Interviewer: The target is bacterial D,D-heptose 1,7-bisphosphate phosphatase: MNKAIFLDRDGVINHPRIIDGKPYPPLSLDDFKIIDGVEKALNLLHDVGYYLIVVTNQPDVARGDISKDKVELIHSFLKSNFPIDEIKSCYHDDSDHCECRKPNPGNILKAAEKYNIDLKNSYMIGDRWRDIEAGISAGCKTIFIDYSYKEKQPVTYGYKASDLLEAAEFILGDI

The starting design is a 74-residue minibinder: SLTDEERDRLIVREEADKLRRLLELWAASGGDPLILRIAQGIHAFVARKYAGLPADGRRPLREVGERIEAAARQ

Backbone model:
């Protein structure tokens, strides 16, 4: 079985828009900015043999604020520049009651089946409570990137990091 | 259950299909050089990752790679 790093997109890979202390995704490729240290972090994790799988909620598609085609182009751009094996997107809002929107673990579980992932030896890294809850529910180890957002905070997690590069250094030391 | 090779062959076919659709988007855009550059980058990553497959398992990537190269000469 393989090991994976499951990653949120916004706040982990790229800068979110911050409005009243809360994070929101960018709405265009022009506003899509990579966080410092992400390239190094992803390459370090890739080079030791982790599958890198992004799991993202993109409810702005359901809300009509961005087209699905534009989100897919942004994700193709990410796959062209970083060693990302797959990007699993949920385009739903809470009112859709889907199985793919975090904190539901559906996209983690589907990727684990596709890539034959040993979840108990894999990580979920995210900056929001939904990410940590999805990771726990899937049976992953969890790393919380704490930006002190004005929202619900995760109750428990395996490690707290300041950014993806610190998270990657922690994972590499845990080997 | 699938063997690792059978699983990788399915992934390669899926990735080649995604690249073909990206080339369709490139054509529909009137040849947007950003879209072609994206296709080149994804192809390079996937071809490197699955280089250990036998040649018949890598064929879908080779075929779409030839189309990407042809597009780049335009």
């Amino acid at each position: 079985m393989n090991k994976a790093i499951f990653l949120d997109r916004d706040g982990v890979i790229n800068h979110p828009r911050i409005i009243d202390g809360k994070p929101y995704p960018p709405l265009s490729l022009d506003d899509f900015k990579i966080i410092d240290g992400v390239e190094k972090a992803l390459n370090l994790l890739h080079d030791v043999g982790y599958y890198l799988i992004v799991v993202t909620n993109q409810p702005d598609v359901a809300r009509g604020d961005i087209s699905k085609d534009k989100v897919e182009l942004i994700h193709s751009f990410l796959k062209s520049n970083f060693p990302i094996d797959e990007i699993k997107s949920c385009y739903h809002d809470d009112s859709d009651h889907c199985e793919c929107r975090k904190p539901n673990p559906g996209n983690i579980l589907k990727a684990a089946e596709k890539y034959n992932i040993d979840l108990k030896n894999s990580y979920m890294i995210g900056d929001r409570w939904r990410d940590i809850e999805a990771g726990i529910s899937a049976g992953c180890k969890t790393i919380f990137i704490d930006y002190s957002y004005k929202e619900k905070q995760p109750v428990t997690y395996g490690y707290k990091a300041s950014d993806l590069l610190e998270a990657a250094e922690f994972i590499l030391g845990d080997i | 259950s699938l063997t690792d090779e059978e699983r990788d062959r399915l992934i390669v076919r899926e990735e080649a299909d995604k690249l073909r659709r990206l080339l369709e988007l490139w054509a529909a855009s009137g040849g947007d050089p950003l879209i072609l550059r994206i296709a080149q980058g994804i192809h390079a990553f996937v071809a490197r990752k699955y280089a250990g497959l036998p040649a018949d398992g890598r064929r879908p990537l080779r075929e779409v790679g030839e189309r990407i190269e042809a597009a780049a000469r335009q």

Where do they meet?

Designer: The binder's first helix faces the target's K79, E86 and E113 through N116. Its second lies across target helix residues S76 to S80, reaching the P83 to D85 loop, H46 and Y51. All structures and binding changes here are computed, not measured. Each variant is compared with the incumbent, the best design so far.

Interviewer: Would a binder with R7L and G41L beat the starting design?

Designer: Probably not; it is predicted to fall far short, with no reliable placement on the target. Leucine cannot make R7's hydrogen bonds to the backbone of target E113 and K114, and it adds bulk where G41 grazes target S80. Either could be responsible.

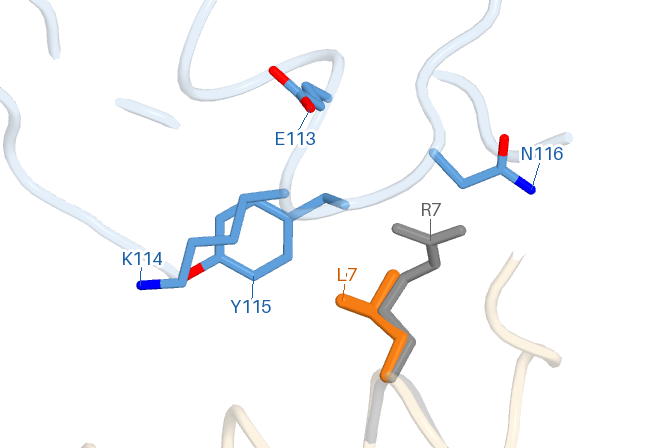
R7L overlaid on the earlier pose near E113 to N116, with the old side chain gray, the new one orange and target residues blue. Here and below, any dashes link polar atoms that lie close in one sampled model; a bond that most other predictions lack is treated as absent in the text.

Interviewer: I only have budget for improvements. Does E15K with F45Q qualify?

Designer: It doesn't; predicted binding drops sharply, and no convincing pose emerges. E15 forms a salt bridge with target K79, which lysine would repel. Glutamine also removes the ring resting against target H46, P83, I84 and D85.

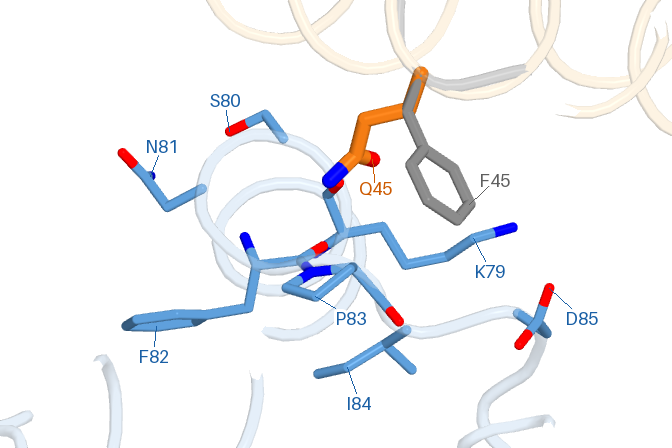
F45Q overlaid on the earlier pose, near target P83, I84 and D85.

Interviewer: Briefly: E15I plus I38V, and binding?

Designer: Badly impaired in the prediction, with the pose unresolved. Isoleucine cannot pair with target K79, and valine offers less surface where I38 meets target S76, F77 and S80. The two effects can't be separated.

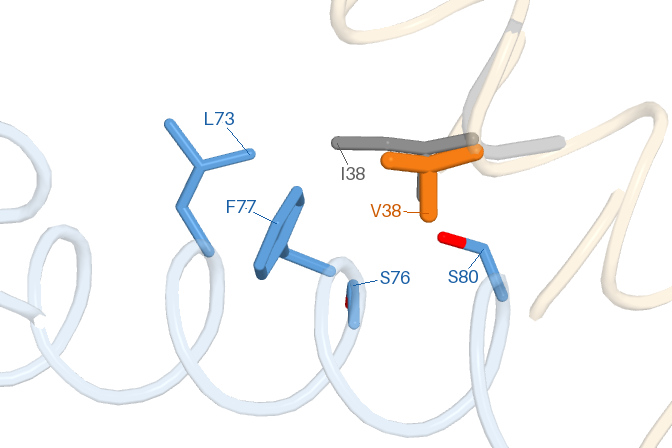
I38V overlaid on the earlier pose, near target S76, F77 and S80.

Interviewer: Is binding lower or higher after I11G and I38N?

Designer: Much lower, as modelled, again without a dependable pose. Glycine removes the side chain touching target Y115 and may loosen the helix, while asparagine puts a polar group beside target F77. Both sacrifice hydrophobic contact.

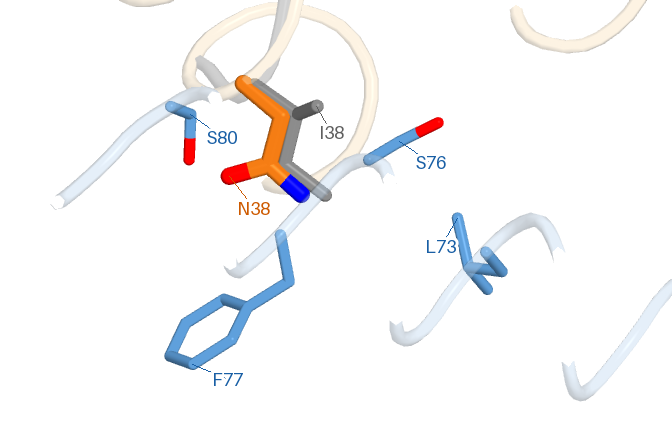
I38N overlaid on the earlier pose, near target S76, F77 and S80.

Interviewer: Does K18E cost us anything?

Designer: No, it gains predicted binding. K18 sits close to two positive target residues, K79 and K114, whereas glutamate forms a salt bridge with K79. Turning repulsion into attraction is the likely benefit. Binder L22 also settles against target S76, though F45 loses touch with target D85. This variant becomes the incumbent.

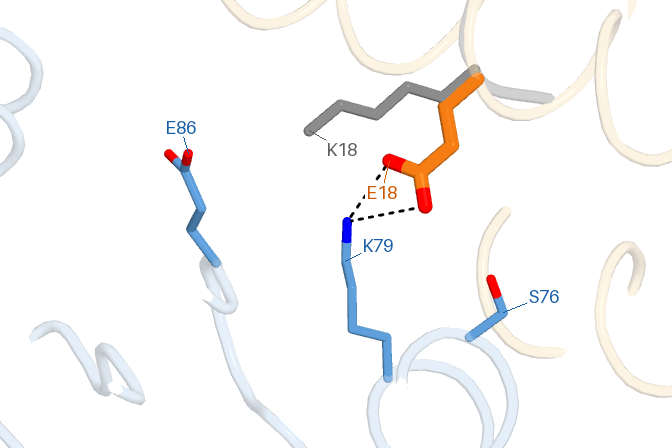
K18E with target S76, K79 and E86.

Interviewer: If I42Q were built, would it beat that incumbent?

Designer: Probably not; it is expected to bind less well. I42, on the second helix, lies against target S76, K79 and S80. Glutamine adds a hydrogen bond to S76 but lets go of K79. Binder I35 picks up target L73, while I38 loses target S80 and F45 loses target H46. The new bond apparently doesn't repay the lost packing.

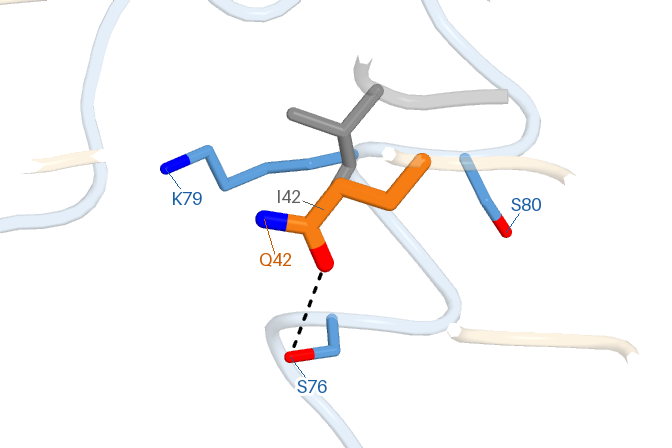
I42Q with target S76, K79 and S80.

Interviewer: Would I38F with I42R earn a place in my budget?

Designer: It would; predicted binding goes up. Phenylalanine keeps isoleucine's contacts and extends to target L29 and L73, covering more of a hydrophobic patch. Arginine stays against target K79 and hydrogen-bonds to the backbone of target I84 and D85. Binder F45 and K49 gain packing against D85, although E15 loses its salt bridge and L22 eases off target S76. Neither substitution can be credited alone. Both join K18E in the new incumbent.

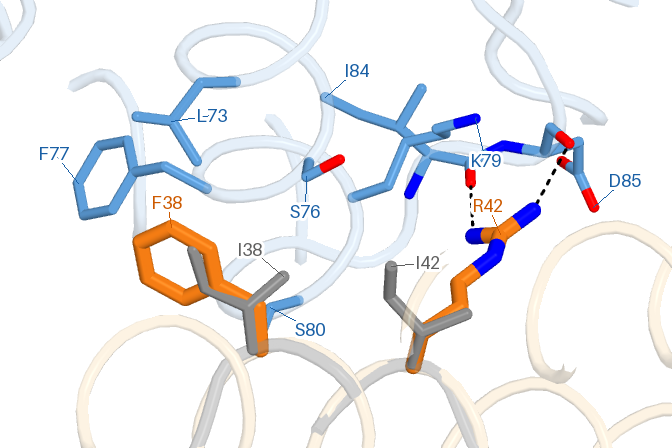
I38F and I42R with target L73, F77, K79, I84 and D85.

Interviewer: In brief, what does E15H do to binding?

Designer: Essentially nothing, by the prediction. Position 15 now only brushes target D85, as glutamate or histidine, so there seems little to lose. Binder R42 ends up near the like charge of target K79, without evident penalty. The incumbent keeps E15.

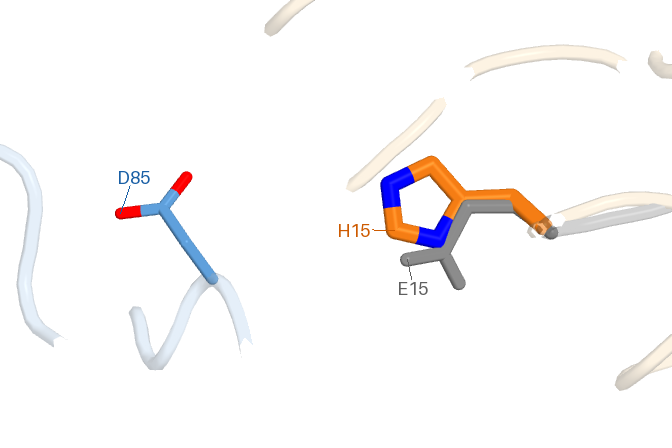
E15H with target D85.

Interviewer: Lower or higher binding after R7E?

Designer: Far lower in the model, which finds no trustworthy pose. R7 hydrogen-bonds to the backbone of target E113 and lies along K114, Y115 and N116. Glutamate is shorter, cannot donate that bond and brings negative charge toward E113. This lone substitution suggests that arginine is an anchor.

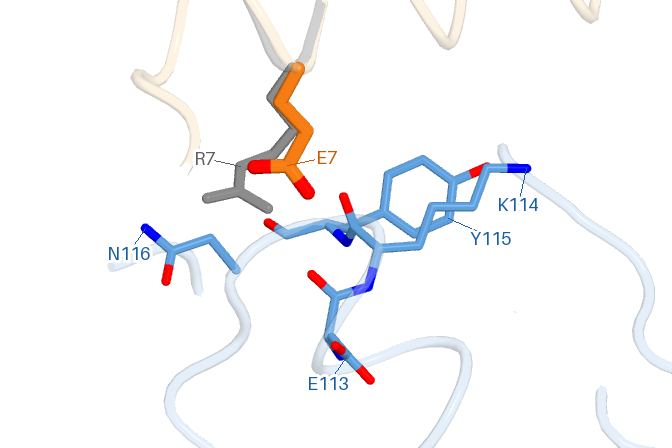
R7E overlaid on the earlier pose, near target E113 to N116.

Interviewer: Is there a price for E14M with F38L?

Designer: Yes, predicted binding is lost. Methionine escapes E14's repulsion with target E86, but trades the salt bridge to target K114 for simple packing. Leucine gains a backbone hydrogen bond to target S80 yet no longer reaches L29 or L73. Either loss could matter.

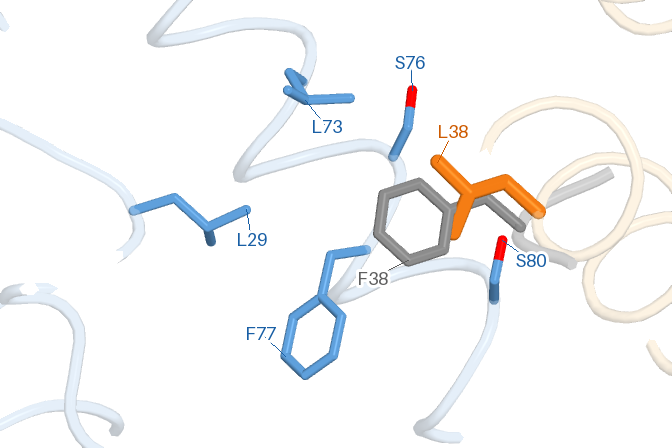
F38L with target L29, L73, S76, F77 and S80.

Interviewer: Would E14L with R42H outdo the incumbent?

Designer: Probably not; the forecast is far weaker binding, with no settled pose. Leucine cannot form the salt bridge to target K114, and histidine is probably too short for R42's bonds to the target loop.

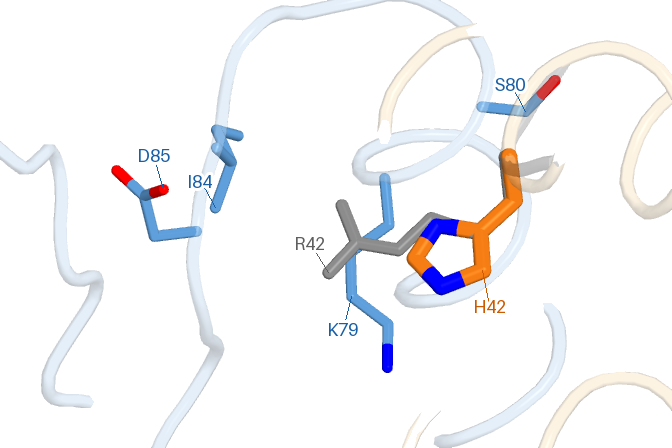
R42H overlaid on the earlier pose, near target K79, I84 and D85.

Interviewer: Does L22M qualify as an improvement?

Designer: It doesn't; predicted binding is flat. Both side chains only skim target S76 from the first helix, so this looks like the interface's edge. L22 stays.

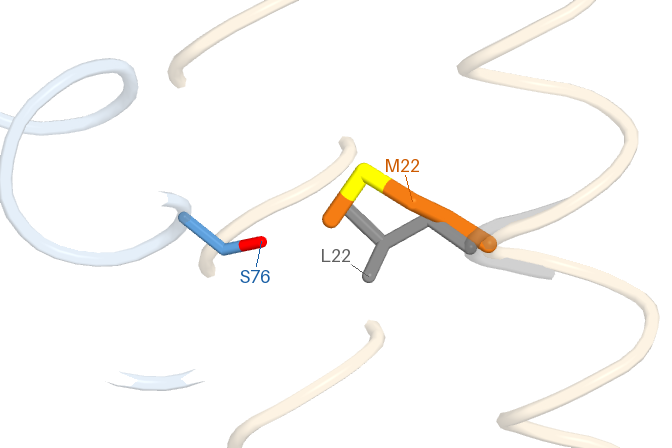
L22M with target S76.

Interviewer: Briefly: F45L plus Y50M?

Designer: A large predicted loss. Leucine trades F45's contacts with target H46, P83, I84 and D85 for S80 alone, and methionine gives up Y50's faint contact with target Y115. Binder E15 regains its salt bridge to target K79, but R7, R42 and K49 each shed a contact. Removing the ring at 45 may unseat its neighbours, though Y50M could contribute.

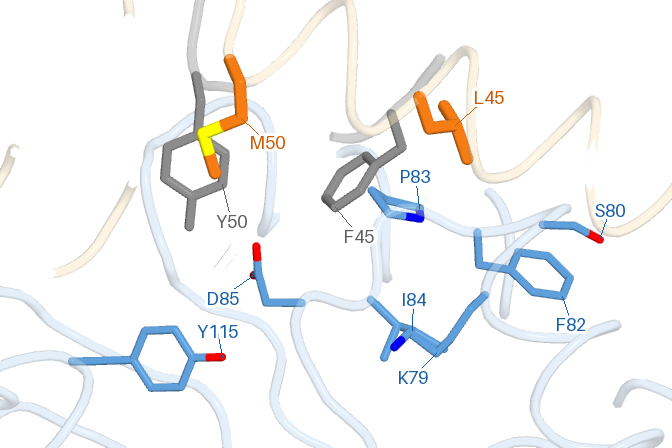
F45L and Y50M with target S80, P83, I84, D85 and Y115.

Interviewer: Which way does binding move with L22I and F38L?

Designer: Steeply down, as computed. Isoleucine sits more firmly against target S76, but leucine retains only F77 from the ring's packing partners, plus a backbone hydrogen bond to target S80. Binder R42 loses both bonds to the target loop, and new contacts elsewhere apparently don't compensate. The drop exceeds that of the earlier F38L variant, so the accompanying substitution seems to matter.

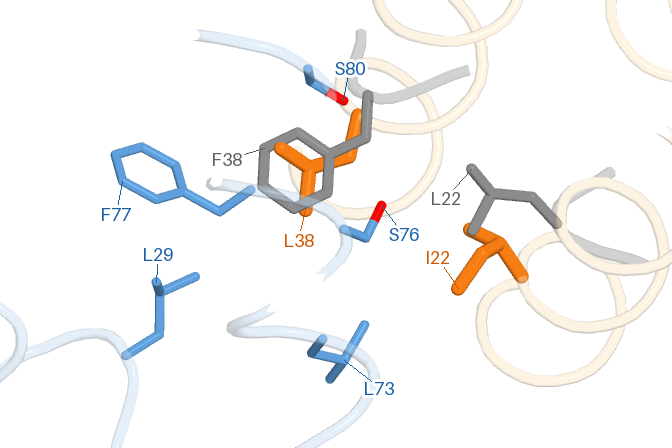
F38L and L22I with target L29, L73, S76, F77 and S80.

Interviewer: Do L34A and R42W cost us binding?

Designer: Yes, heavily in the prediction, and the binder adopts a different pose. Alanine loses L34's slight contact with target L29. Tryptophan leaves the loop for target L29, L73, I74 and F77, largely the patch F38 covers in the incumbent. Its ring may favor that surface at the expense of the original arrangement.

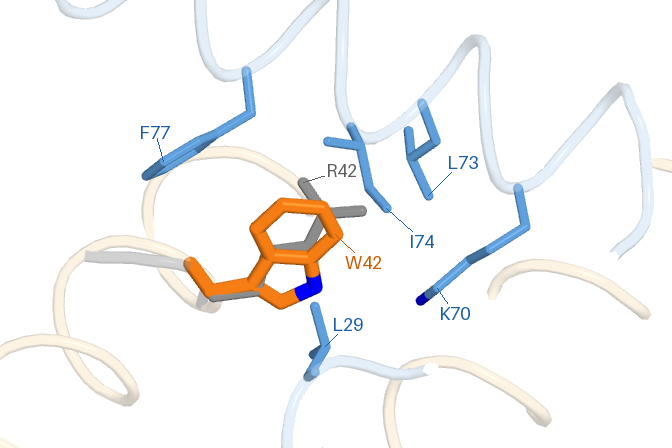
R42W with the old binder overlaid on the new pose, near target L29, L73, I74 and F77.

Interviewer: Would F38Y with K49H beat the incumbent?

Designer: Probably not; it should fall far short, going by the model. Tyrosine keeps most of phenylalanine's contacts but misses target L29. Histidine gives up K49's salt bridge to target D85 and hardly reaches Y51, while F45 also loses D85. I suspect the weakened hold on D85, but neither substitution is isolated.

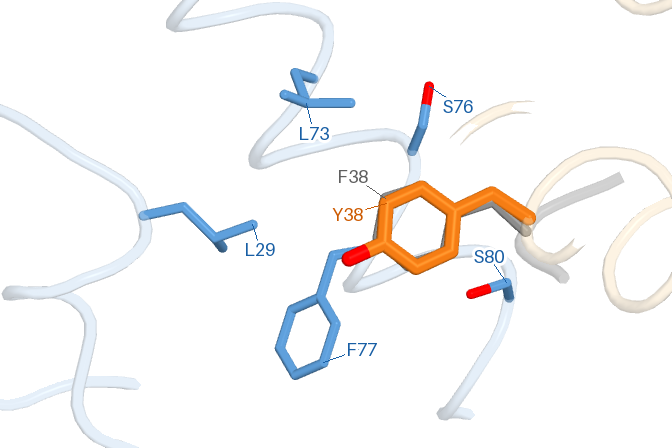
F38Y with target L29, L73, S76, F77 and S80.

Interviewer: Does E14S with F45L make the budget?

Designer: It doesn't; predicted binding falls a long way. Serine replaces the salt bridge to target K114 with a hydrogen bond. Leucine again touches only target S80, and binder K49 loses its packing against target Y51 and D85, while R21 and L25 pick up target D69. Both F45L variants shed similar contacts, which points to a need for the ring.

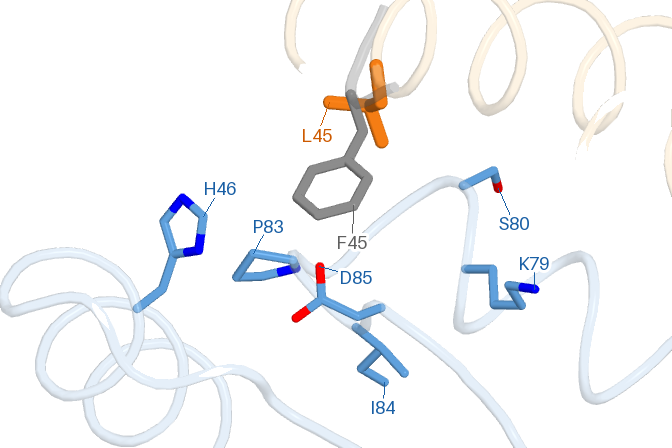
F45L with target H46, S80, P83, I84 and D85.

Interviewer: So which design is best overall?

Designer: The one carrying K18E, I38F and I42R, with a confidently modelled interface and far better predicted binding than the start: SLTDEERDRLIVREEADELRRLLELWAASGGDPLILRFAQGRHAFVARKYAGLPADGRRPLREVGERIEAAARQ

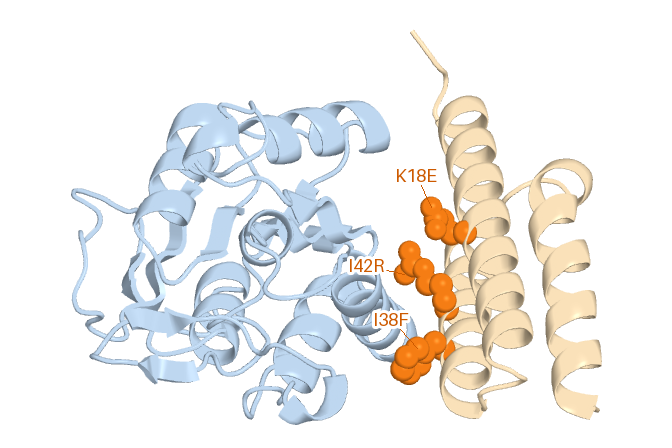
The final complex, with the target pale blue, the binder pale orange and side chains that differ from the start as orange spheres.

Interviewer: What does this target want from a binder?

Designer: On the first helix, the predictions favor arginine at 7 for the target's E113 backbone, a hydrophobic residue at 11 against target Y115, and glutamate at 14 for target K114. Glutamate is preferred to lysine at 18, perhaps mainly for avoiding repulsion, since it is not among the final interface's main contacts.

On the second helix, they favor phenylalanine at 38 across target L29, L73 and F77, arginine at 42 reaching the target's I84 and D85 backbone, phenylalanine at 45 against target H46 and P83, and lysine at 49 for target D85. Much of that evidence comes from paired substitutions.

Positions 15 and 22 tolerate histidine and methionine respectively, without predicted gain. The predictions argue against an acid at 7, smaller side chains at 38 and 45, and giving up the salt bridges at 14 and 49.